# Fitting a minibinder to citrate lyase holo-[acyl-carrier protein] synthase

How can a small protein cover a greasy helix while also satisfying the charged side chains and exposed backbone around it? That was the problem posed by this site on citrate lyase holo-[acyl-carrier protein] synthase from Streptococcus.

The target sequence: MFQTGEEVTLHEVLDAREYRVRLQTELLEKFPECTLINYKCNIPGPIKNNDAIKKLFQHGLDEVTRAVMMADLDVAHQKIINSRAGIEAFMLVNEEAKRVKELMIEVEQASAIGRLYDIDVIYRNDDEKVGLEQSALQSLSRTELGFPERHCLICDQSAKACGRNRTHSVAEMQERITQMAKDDHII

The starting minibinder, 66 residues long: QYVDELSPEDMRLLRRWLRRMRRYYGRRPGFAPLFAIVDSDEDDEESADALLALYDAFPYGPDYFV

Predicted structure:
């Protein structure tokens, strides 16, 4: 699963993350009353895009799309970015950010593979803008809504604690993801 | 494959990236501790460990800032 594709550098990943924020800003300038869903997968290691990773991404995109449709949310705009630094979906919906975040948490929790989903829920809030250089965009967190932190992919600790402590190697994480994807017939 | 310590170049790149991104991430819940550590400009073990954890999380590991 992680043996084919081009390796990306730290500089390339950081550039892609900066581009992501610029696109989020542009989309919410065009659709200032929408909530933005930014879906991507947490992919360990230097290969961020290949055929297997595309299948994993599409599986989660289908789950996000199904949840949005079953909740009868109006989708104002959708865009997919497919680059060497990874694959991301941007979906603007006409719904309150809190409701959208709760729905996306349900998507993340619905399956074991959902622990790989990184679904950011972003909205524009001009009322809390402070200073001339602050962004008007706001992201909701699980804990702000009273949900527990996400669990680590491999153990019972929080994902945040395992990441900060570097508890698991890249190879160990890659092996777990490969097994979960096989078990769910994604690959 | 673990990296035991970051190169000086990678540390400078991460600190510079964090400073540029404060406009966008400064109010996001997961980033406040990282900005505090980077802004201290202290060369202590806790700051180095935090930047190393960021290095693993952004390019190669789970996104723990969500």
């Amino acid at each position: 699963m992680f043996q084919t594709g081009e390796e990306v550098t730290l500089h390339e990943v950081l550039d892609a993350r900066e581009y992501r924020v610029r696109l989020q800003t542009e989309l919410l300038e065009k659709f200032p009353e929408c909530t933005l869903i930014n879906y991507k997968c947490n992919i360990p290691g230097p290969i961020k895009n290949n055929d297997a990773i595309k299948k994993l991404f599409q599986h989660g995109l289908d789950e996000v799309t199904r949840a949005v449709m079953m909740a009868d949310l109006d989708v104002a705009h959708q865009k997919i970015i497919n680059s060497r630094a990874g694959i991301e979906a941007f979906m603007l919906v006409n719904e309150e950010a809190k409701r959208v975040k709760e729905l996306m948490i349900e998507v993340e929790q619905a399956s074991a593979i959902g622990r790989l989903y990184d679904i950011d829920v972003i909205y524009r809030n001009d009322d809390e803008k402070v200073g001339l250089e602050q962004s008007a965009l706001q992201s909701l967190s699980r804990t702000e809504l009273g949900f527990p932190e996400r669990h680590c992919l491999i153990c019972d600790q929080s994902a945040k604690a395992c990441g900060r402590n570097r508890t698991h190697s890249v190879a160990e994480m890659q092996e777990r993801i490969t097994q979960m994807a096989k078990d769910d017939h994604i690959i | 494959q673990y990296v035991d310590e970051l190169s000086p170049e990678d540390m400078r790149l991460l600190r510079r990236w964090l400073r540029r991104m404060r406009r966008y991430y400064g109010r996001r819940p997961g980033f406040a501790p990282l900005f505090a550590i980077v802004d201290s400009d202290e060369d202590d073990e806790e700051s180095a460990d935090a930047l190393l954890a960021l290095y693993d999380a952004f390019p190669y590991g789970p996104d723990y800032f969500v």

Every structure and binding effect here was computed, and none was measured. Each mutant was compared with the parent sequence, the best design up to that point.

## The target's helical face and flanking loops

The first mutant was L14E/Y24P/P59L. Binder Leu14 and Pro59 had rested on target Leu10, and binder Tyr24 on target Val21. Predicted affinity was far lower, and no reliable binding mode emerged. Placing a charge against leucine may have contributed.

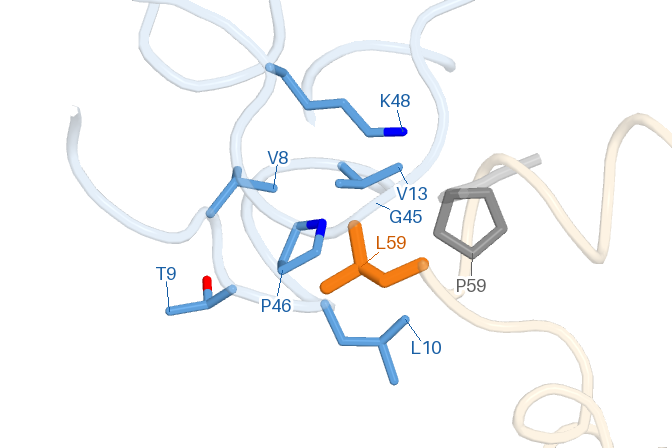
P59L near target Leu10 and Val13, with the old side chain gray, the new one orange and target residues blue. The close-ups each come from a single predicted structure, whose polar contacts are dashed; some don't hold up in repeat predictions, and the text doesn't count them.

In L13N/L52A/Y60K, the original side chains had touched the target's Leu10 region, Arg166 and Pro46, respectively. This mutant was predicted to bind far worse. Its placement was uncertain, so lost hydrophobic surface was only a plausible cause.

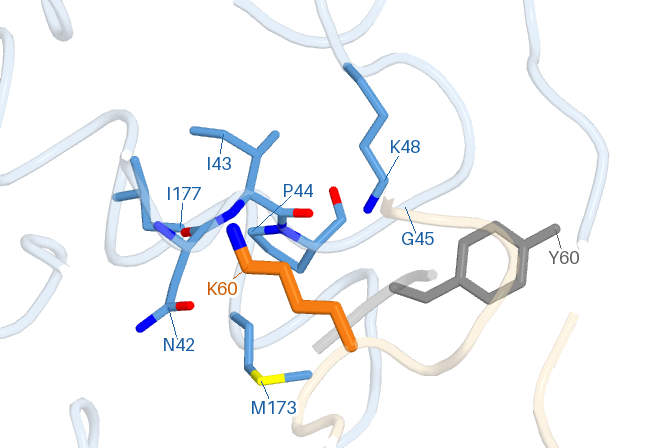
Y60K overlaid on the parent pose, near target Pro44, Gly45 and Lys48.

L14I/M21W/D56S altered the binder's packing against target Leu10, Leu14, Glu18 and Val21, and replaced the aspartate paired with target Arg166. It was predicted to diminish binding. The binder shifted, its Ile14 reached only target Leu10, and the salt bridge vanished, losses that the bulkier tryptophan apparently could not offset.

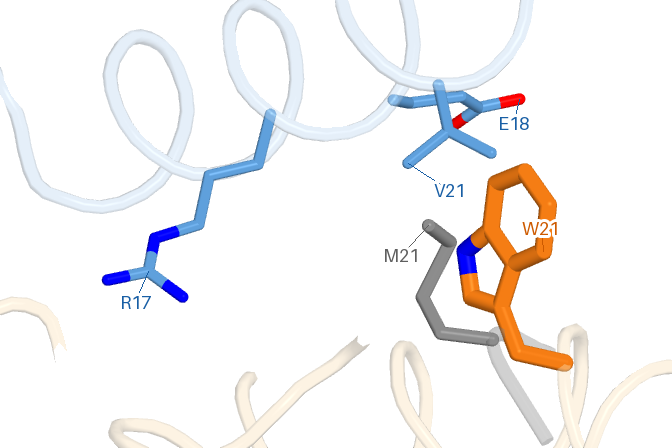
M21W beside target Arg17, Glu18 and Val21.

R23S/R27L/D63E changed residues hydrogen-bonded to target Ser135, Glu128 and Asn42, respectively. Predicted affinity was lower. All those bonds disappeared as the binder moved, and its Glu63 landed near target Glu144, where repulsion was likely.

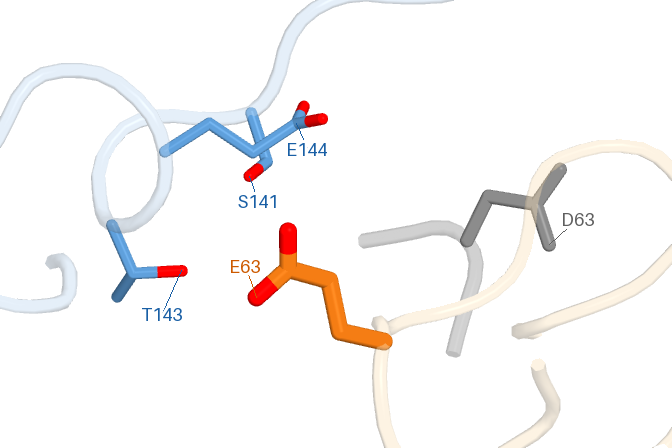
D63E near target Ser141 and Glu144, with the old binder overlaid on the new pose.

Next came L14F/R23D/Y60I. Binder Leu14 had met the target's leucines, while binder Arg23 and Tyr60 had paired backbones with target Ser135 and Gly45. The combination was predicted to bind much worse, leaving no trustworthy structure to explain why.

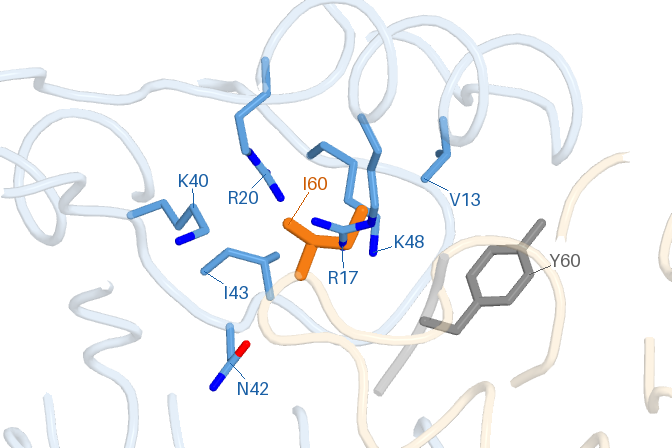
Y60I superimposed on the parent pose, near target Arg17, Asn42 and Lys48.

W17V/L34E/L52Y replaced a tryptophan lying on target Leu14, a helix 2 leucine without a lasting target partner, and a leucine against target Arg166. Predicted affinity was far lower, with no dependable pose. Either shrinking the ring or charging helix 2 could have hurt.

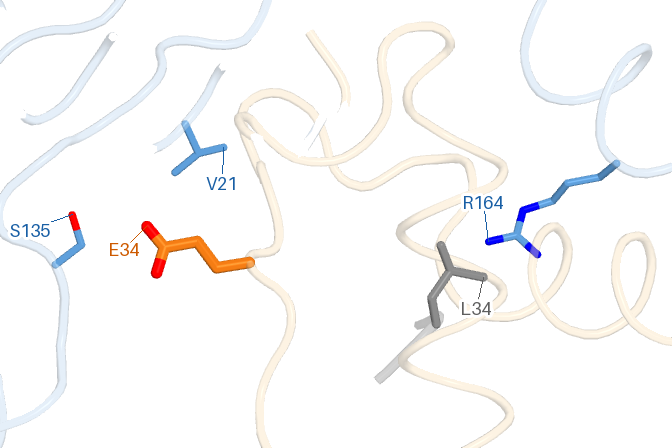
L34E overlaid on the parent pose, with target Val21, Ser135 and Arg164.

L13I/L14Q/R28T changed binder leucines covering target Leu10 and Leu14, plus the arginine paired with target Asp120. It was predicted to diminish binding sharply. The complex could not be placed reliably, although glutamine would be expected to suit that greasy patch poorly, and threonine cannot form a salt bridge.

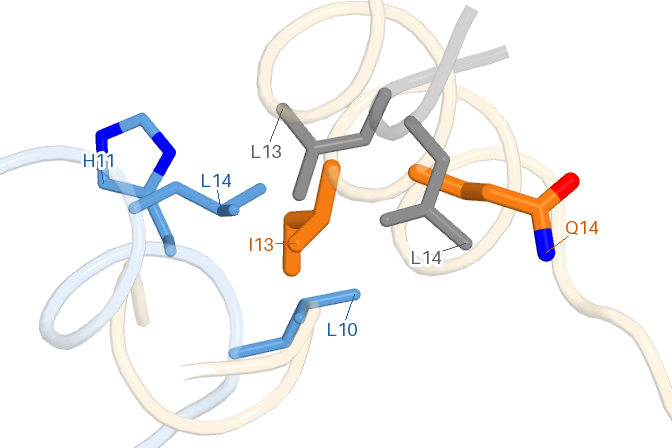
L14Q and L13I on the parent pose, facing target Leu10, His11 and Leu14.

V3E/D10Y/R23N involved residues that had contacted target Arg166, Leu10 and the Glu133 loop, respectively. The mutant was predicted to bind far worse. Without a credible pose, the cause remained open.

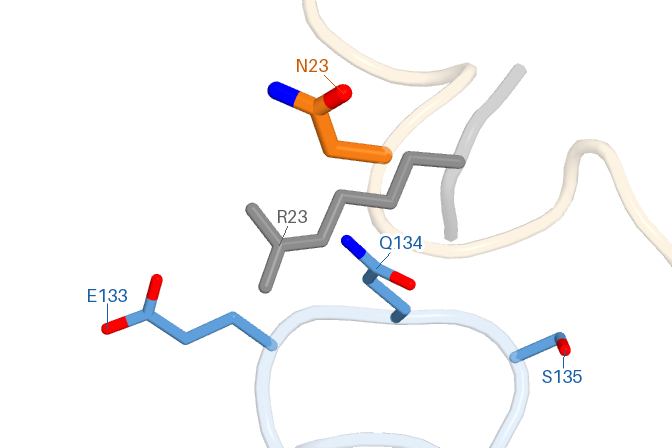
R23N beside target Glu133, Gln134 and Ser135.

## Binder helices 1 and 3

In D10G/A53V/Y55F, binder Asp10 and Tyr55 had leaned on target Leu10, while binder Ala53 had grazed target Gly163 and Arg164. Predicted affinity was essentially unchanged, and the parent sequence stayed. In a shifted pose, the phenylalanine covered target Val13, Leu14 and Arg17, and the valine met target Arg164. Losses elsewhere, including packing at binder position 10, perhaps cancelled these gains.

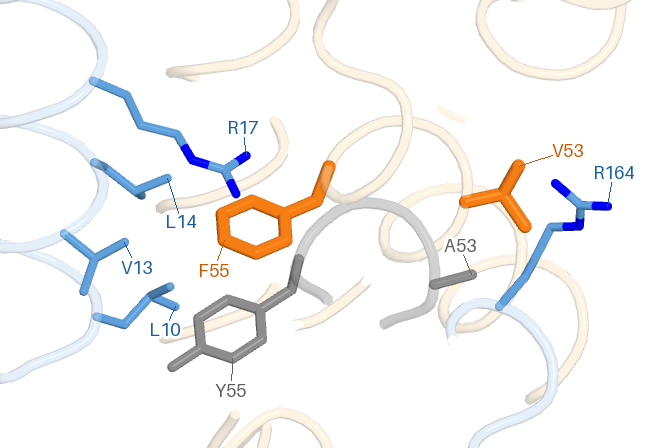
Y55F and A53V with target Val13, Arg17 and Arg164, the old binder overlaid on the new pose.

V3A/L13F/F58Y changed a valine whose backbone bonded to target Arg166, a leucine spanning target Leu10, His11 and Leu14, and a phenylalanine on target Arg17. It was predicted to bind worse. Binder Phe13 missed target Leu10, and the other new residues made no lasting contact, possibly because the larger rings displaced the binder.

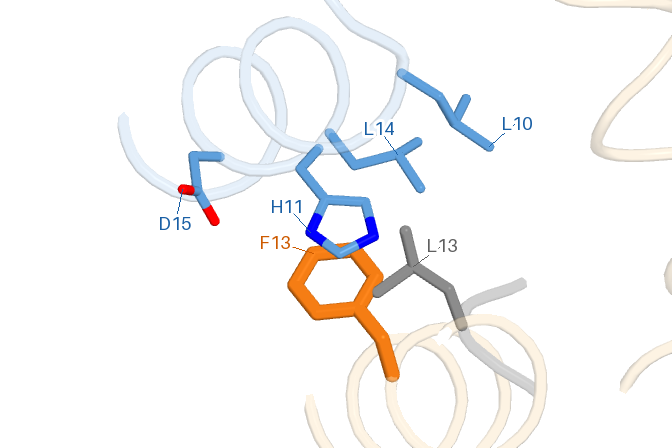
L13F against target Leu10, His11 and Leu14.

L13M/A53D/P59I revisited that same leucine, the alanine near target Arg164, and the proline on target Leu10. Together, these substitutions were predicted to boost binding greatly, and the mutant became the parent sequence. Binder Met13 kept the leucine's partners, and binder Asp53 formed a salt bridge with target Arg164. Binder Ile59 reached target Leu10 and Val13, while its backbone hydrogen-bonded to target Lys48. Charge pairing and release from proline's backbone constraints probably helped, but no substitution was tested alone.

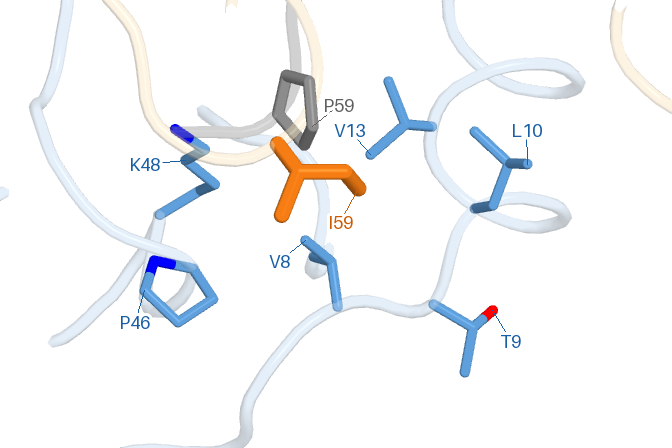
P59I among target Leu10, Val13, Pro46 and Lys48.

## The binder's loops and aromatic contacts

Y24P/G26A/Y64R lay in the binder's loops. Its Tyr24 had touched target Val21 and Ser135, its Gly26 nothing consistently, and its Tyr64 target Lys160, Gly163 and Arg164. Predicted affinity was higher, and all three substitutions joined the parent sequence. The proline still met target Val21, the alanine reached target Gln134, and the arginine hydrogen-bonded to the backbone of target Gly163. A stiffer loop may have complemented these contacts.

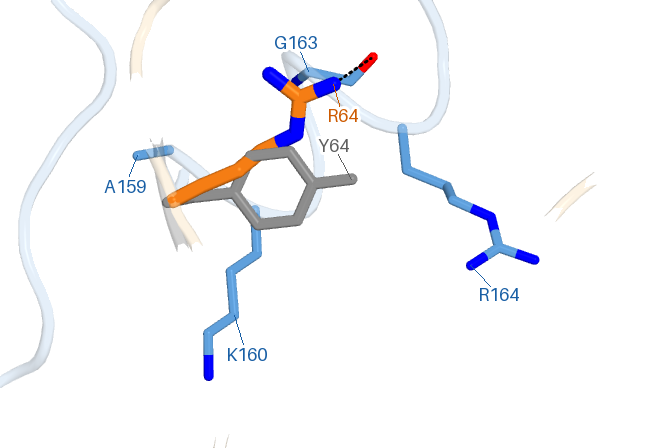
Y64R beside target Lys160, Gly163 and Arg164.

W17Y/F58L/D63G replaced two rings lying on target Leu14 and Arg17, along with an aspartate salt-bridged to that arginine. The mutant was predicted to bind far worse. The tyrosine bonded to target Arg17 instead of the target Leu14 backbone, the leucine missed target Leu14, and glycine erased the salt bridge. Both coverage and charge balance probably suffered.

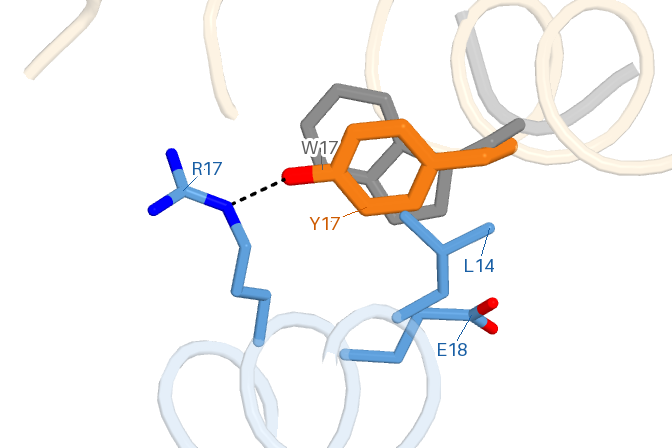
W17Y against target Leu14, Arg17 and Glu18.

Before A50R/D56P/Y60H, the alanine had skimmed target Arg164, the aspartate had paired with target Arg166, and the tyrosine had covered target Pro46 and Val170. Predicted affinity was much lower. The histidine kept the backbone bond to target Gly45 but lost target Pro46. Proline removed the salt bridge and may have distorted binder helix 3.

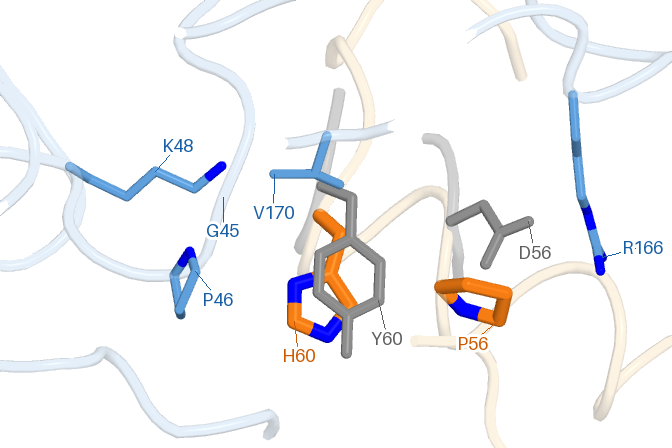
Y60H and D56P with target Gly45, Pro46, Arg166 and Val170.

Y2L/R27Y/F58K changed a tyrosine bonded to target His168, an arginine bonded to target Ser135 and Gln138, and the ring over target Val13, Leu14 and Arg17. It was predicted to diminish binding severely. Those bonds were lost, although binder Tyr27 found new packing around target Leu137. Binder Lys58 turned toward target Val8, suggesting that a positive charge suited the ring's former seat poorly.

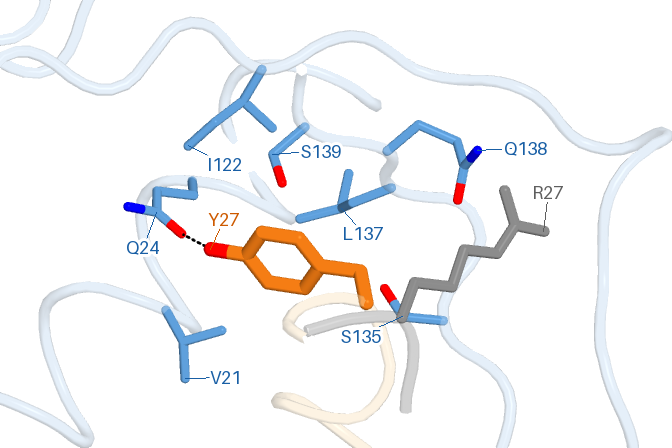
R27Y among target Gln24, Ile122, Leu137 and Gln138.

Y55F/I59F/D63H altered two residues on target Leu10 and the acidic partner of target Arg17. Predicted affinity was far lower. Binder Phe59 packed broadly, but took over the target Gly45 bond from binder Tyr60, while binder His63 moved toward target Ala159. The extra packing apparently could not repay that rearrangement and the missing salt bridge.

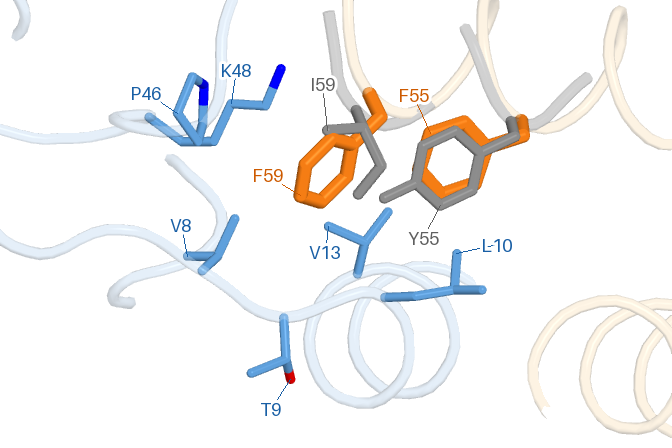
I59F and Y55F near target Leu10, Val13 and Pro46.

In V3A/W17Y/R27G, the old residues had hydrogen-bonded to target Arg166, Leu14, and both Ser135 and Gln138, respectively. This mutant was predicted to bind worse. The alanine lost contact, the tyrosine again switched to target Arg17, and the glycine merely brushed the surface, which likely left its loop less anchored.

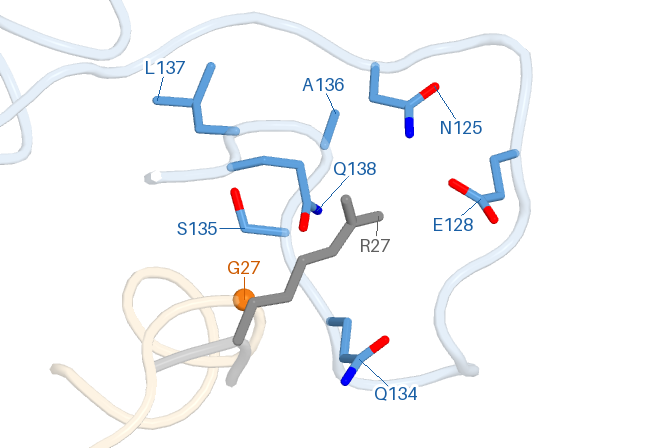
R27G near target Asn125, Ser135 and Gln138.

Y55H/F58Y/P62K replaced rings on the target's helical face and a proline against target Asn42 and Leu153. The substitutions were predicted to diminish binding. Both new rings kept their partners, the lysine moved to target Gly163 and Arg164, and binder Arg28 lost its salt bridge. More polar rings, or lysine beside arginine, could have been responsible.

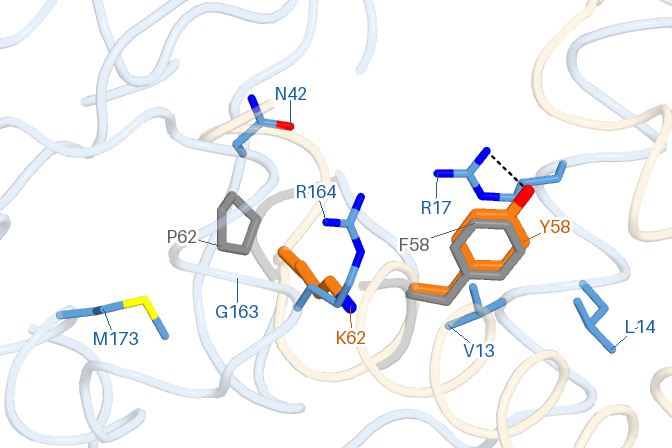
F58Y and P62K with target Val13, Arg17, Asn42 and Arg164.

## The whole interface

The best design carried L13M/Y24P/G26A/A53D/P59I/Y64R. Its interface was modelled confidently, and its predicted affinity was far higher than at the start.

Its sequence: QYVDELSPEDMRMLRRWLRRMRRPYARRPGFAPLFAIVDSDEDDEESADALLDLYDAFIYGPDRFV

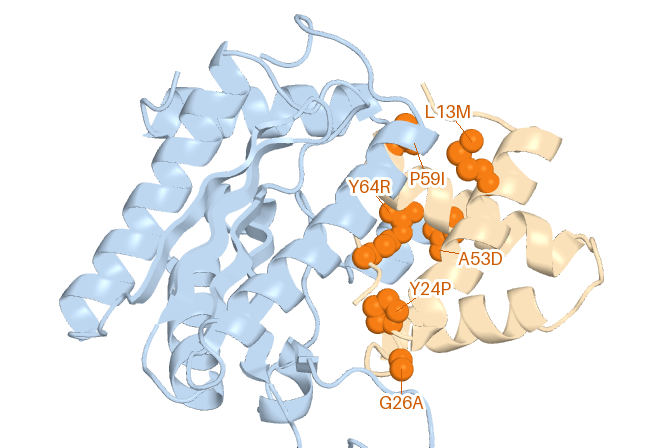
The final complex, with the target pale blue, the binder pale orange and changed side chains as orange spheres.

So what did this target want? Because substitutions always came in groups, preferences at single positions remained inferences. The predictions favored hydrophobic cover for the target's Leu10, Val13 and Leu14, supplied by the binder's aliphatic Met13, Leu14 and Ile59 and aromatic Trp17 and Phe58. Binder Tyr60 added a ring on target Pro46 and a backbone bond to target Gly45.

Around that core, they favored complementary charges: acids at binder positions 53, 56 and 63 for target Arg164, Arg166 and Arg17, and binder arginines 20 and 28 for target Glu18 and Asp120. Binder Tyr2, Arg27 and Arg64 secured the edges through hydrogen bonds to the target's backbone.

The predictions disfavored combinations that put polar groups on the leucine patch, shrank the central rings, or gave up salt bridges and loop hydrogen bonds, even when bulkier side chains touched more of the target.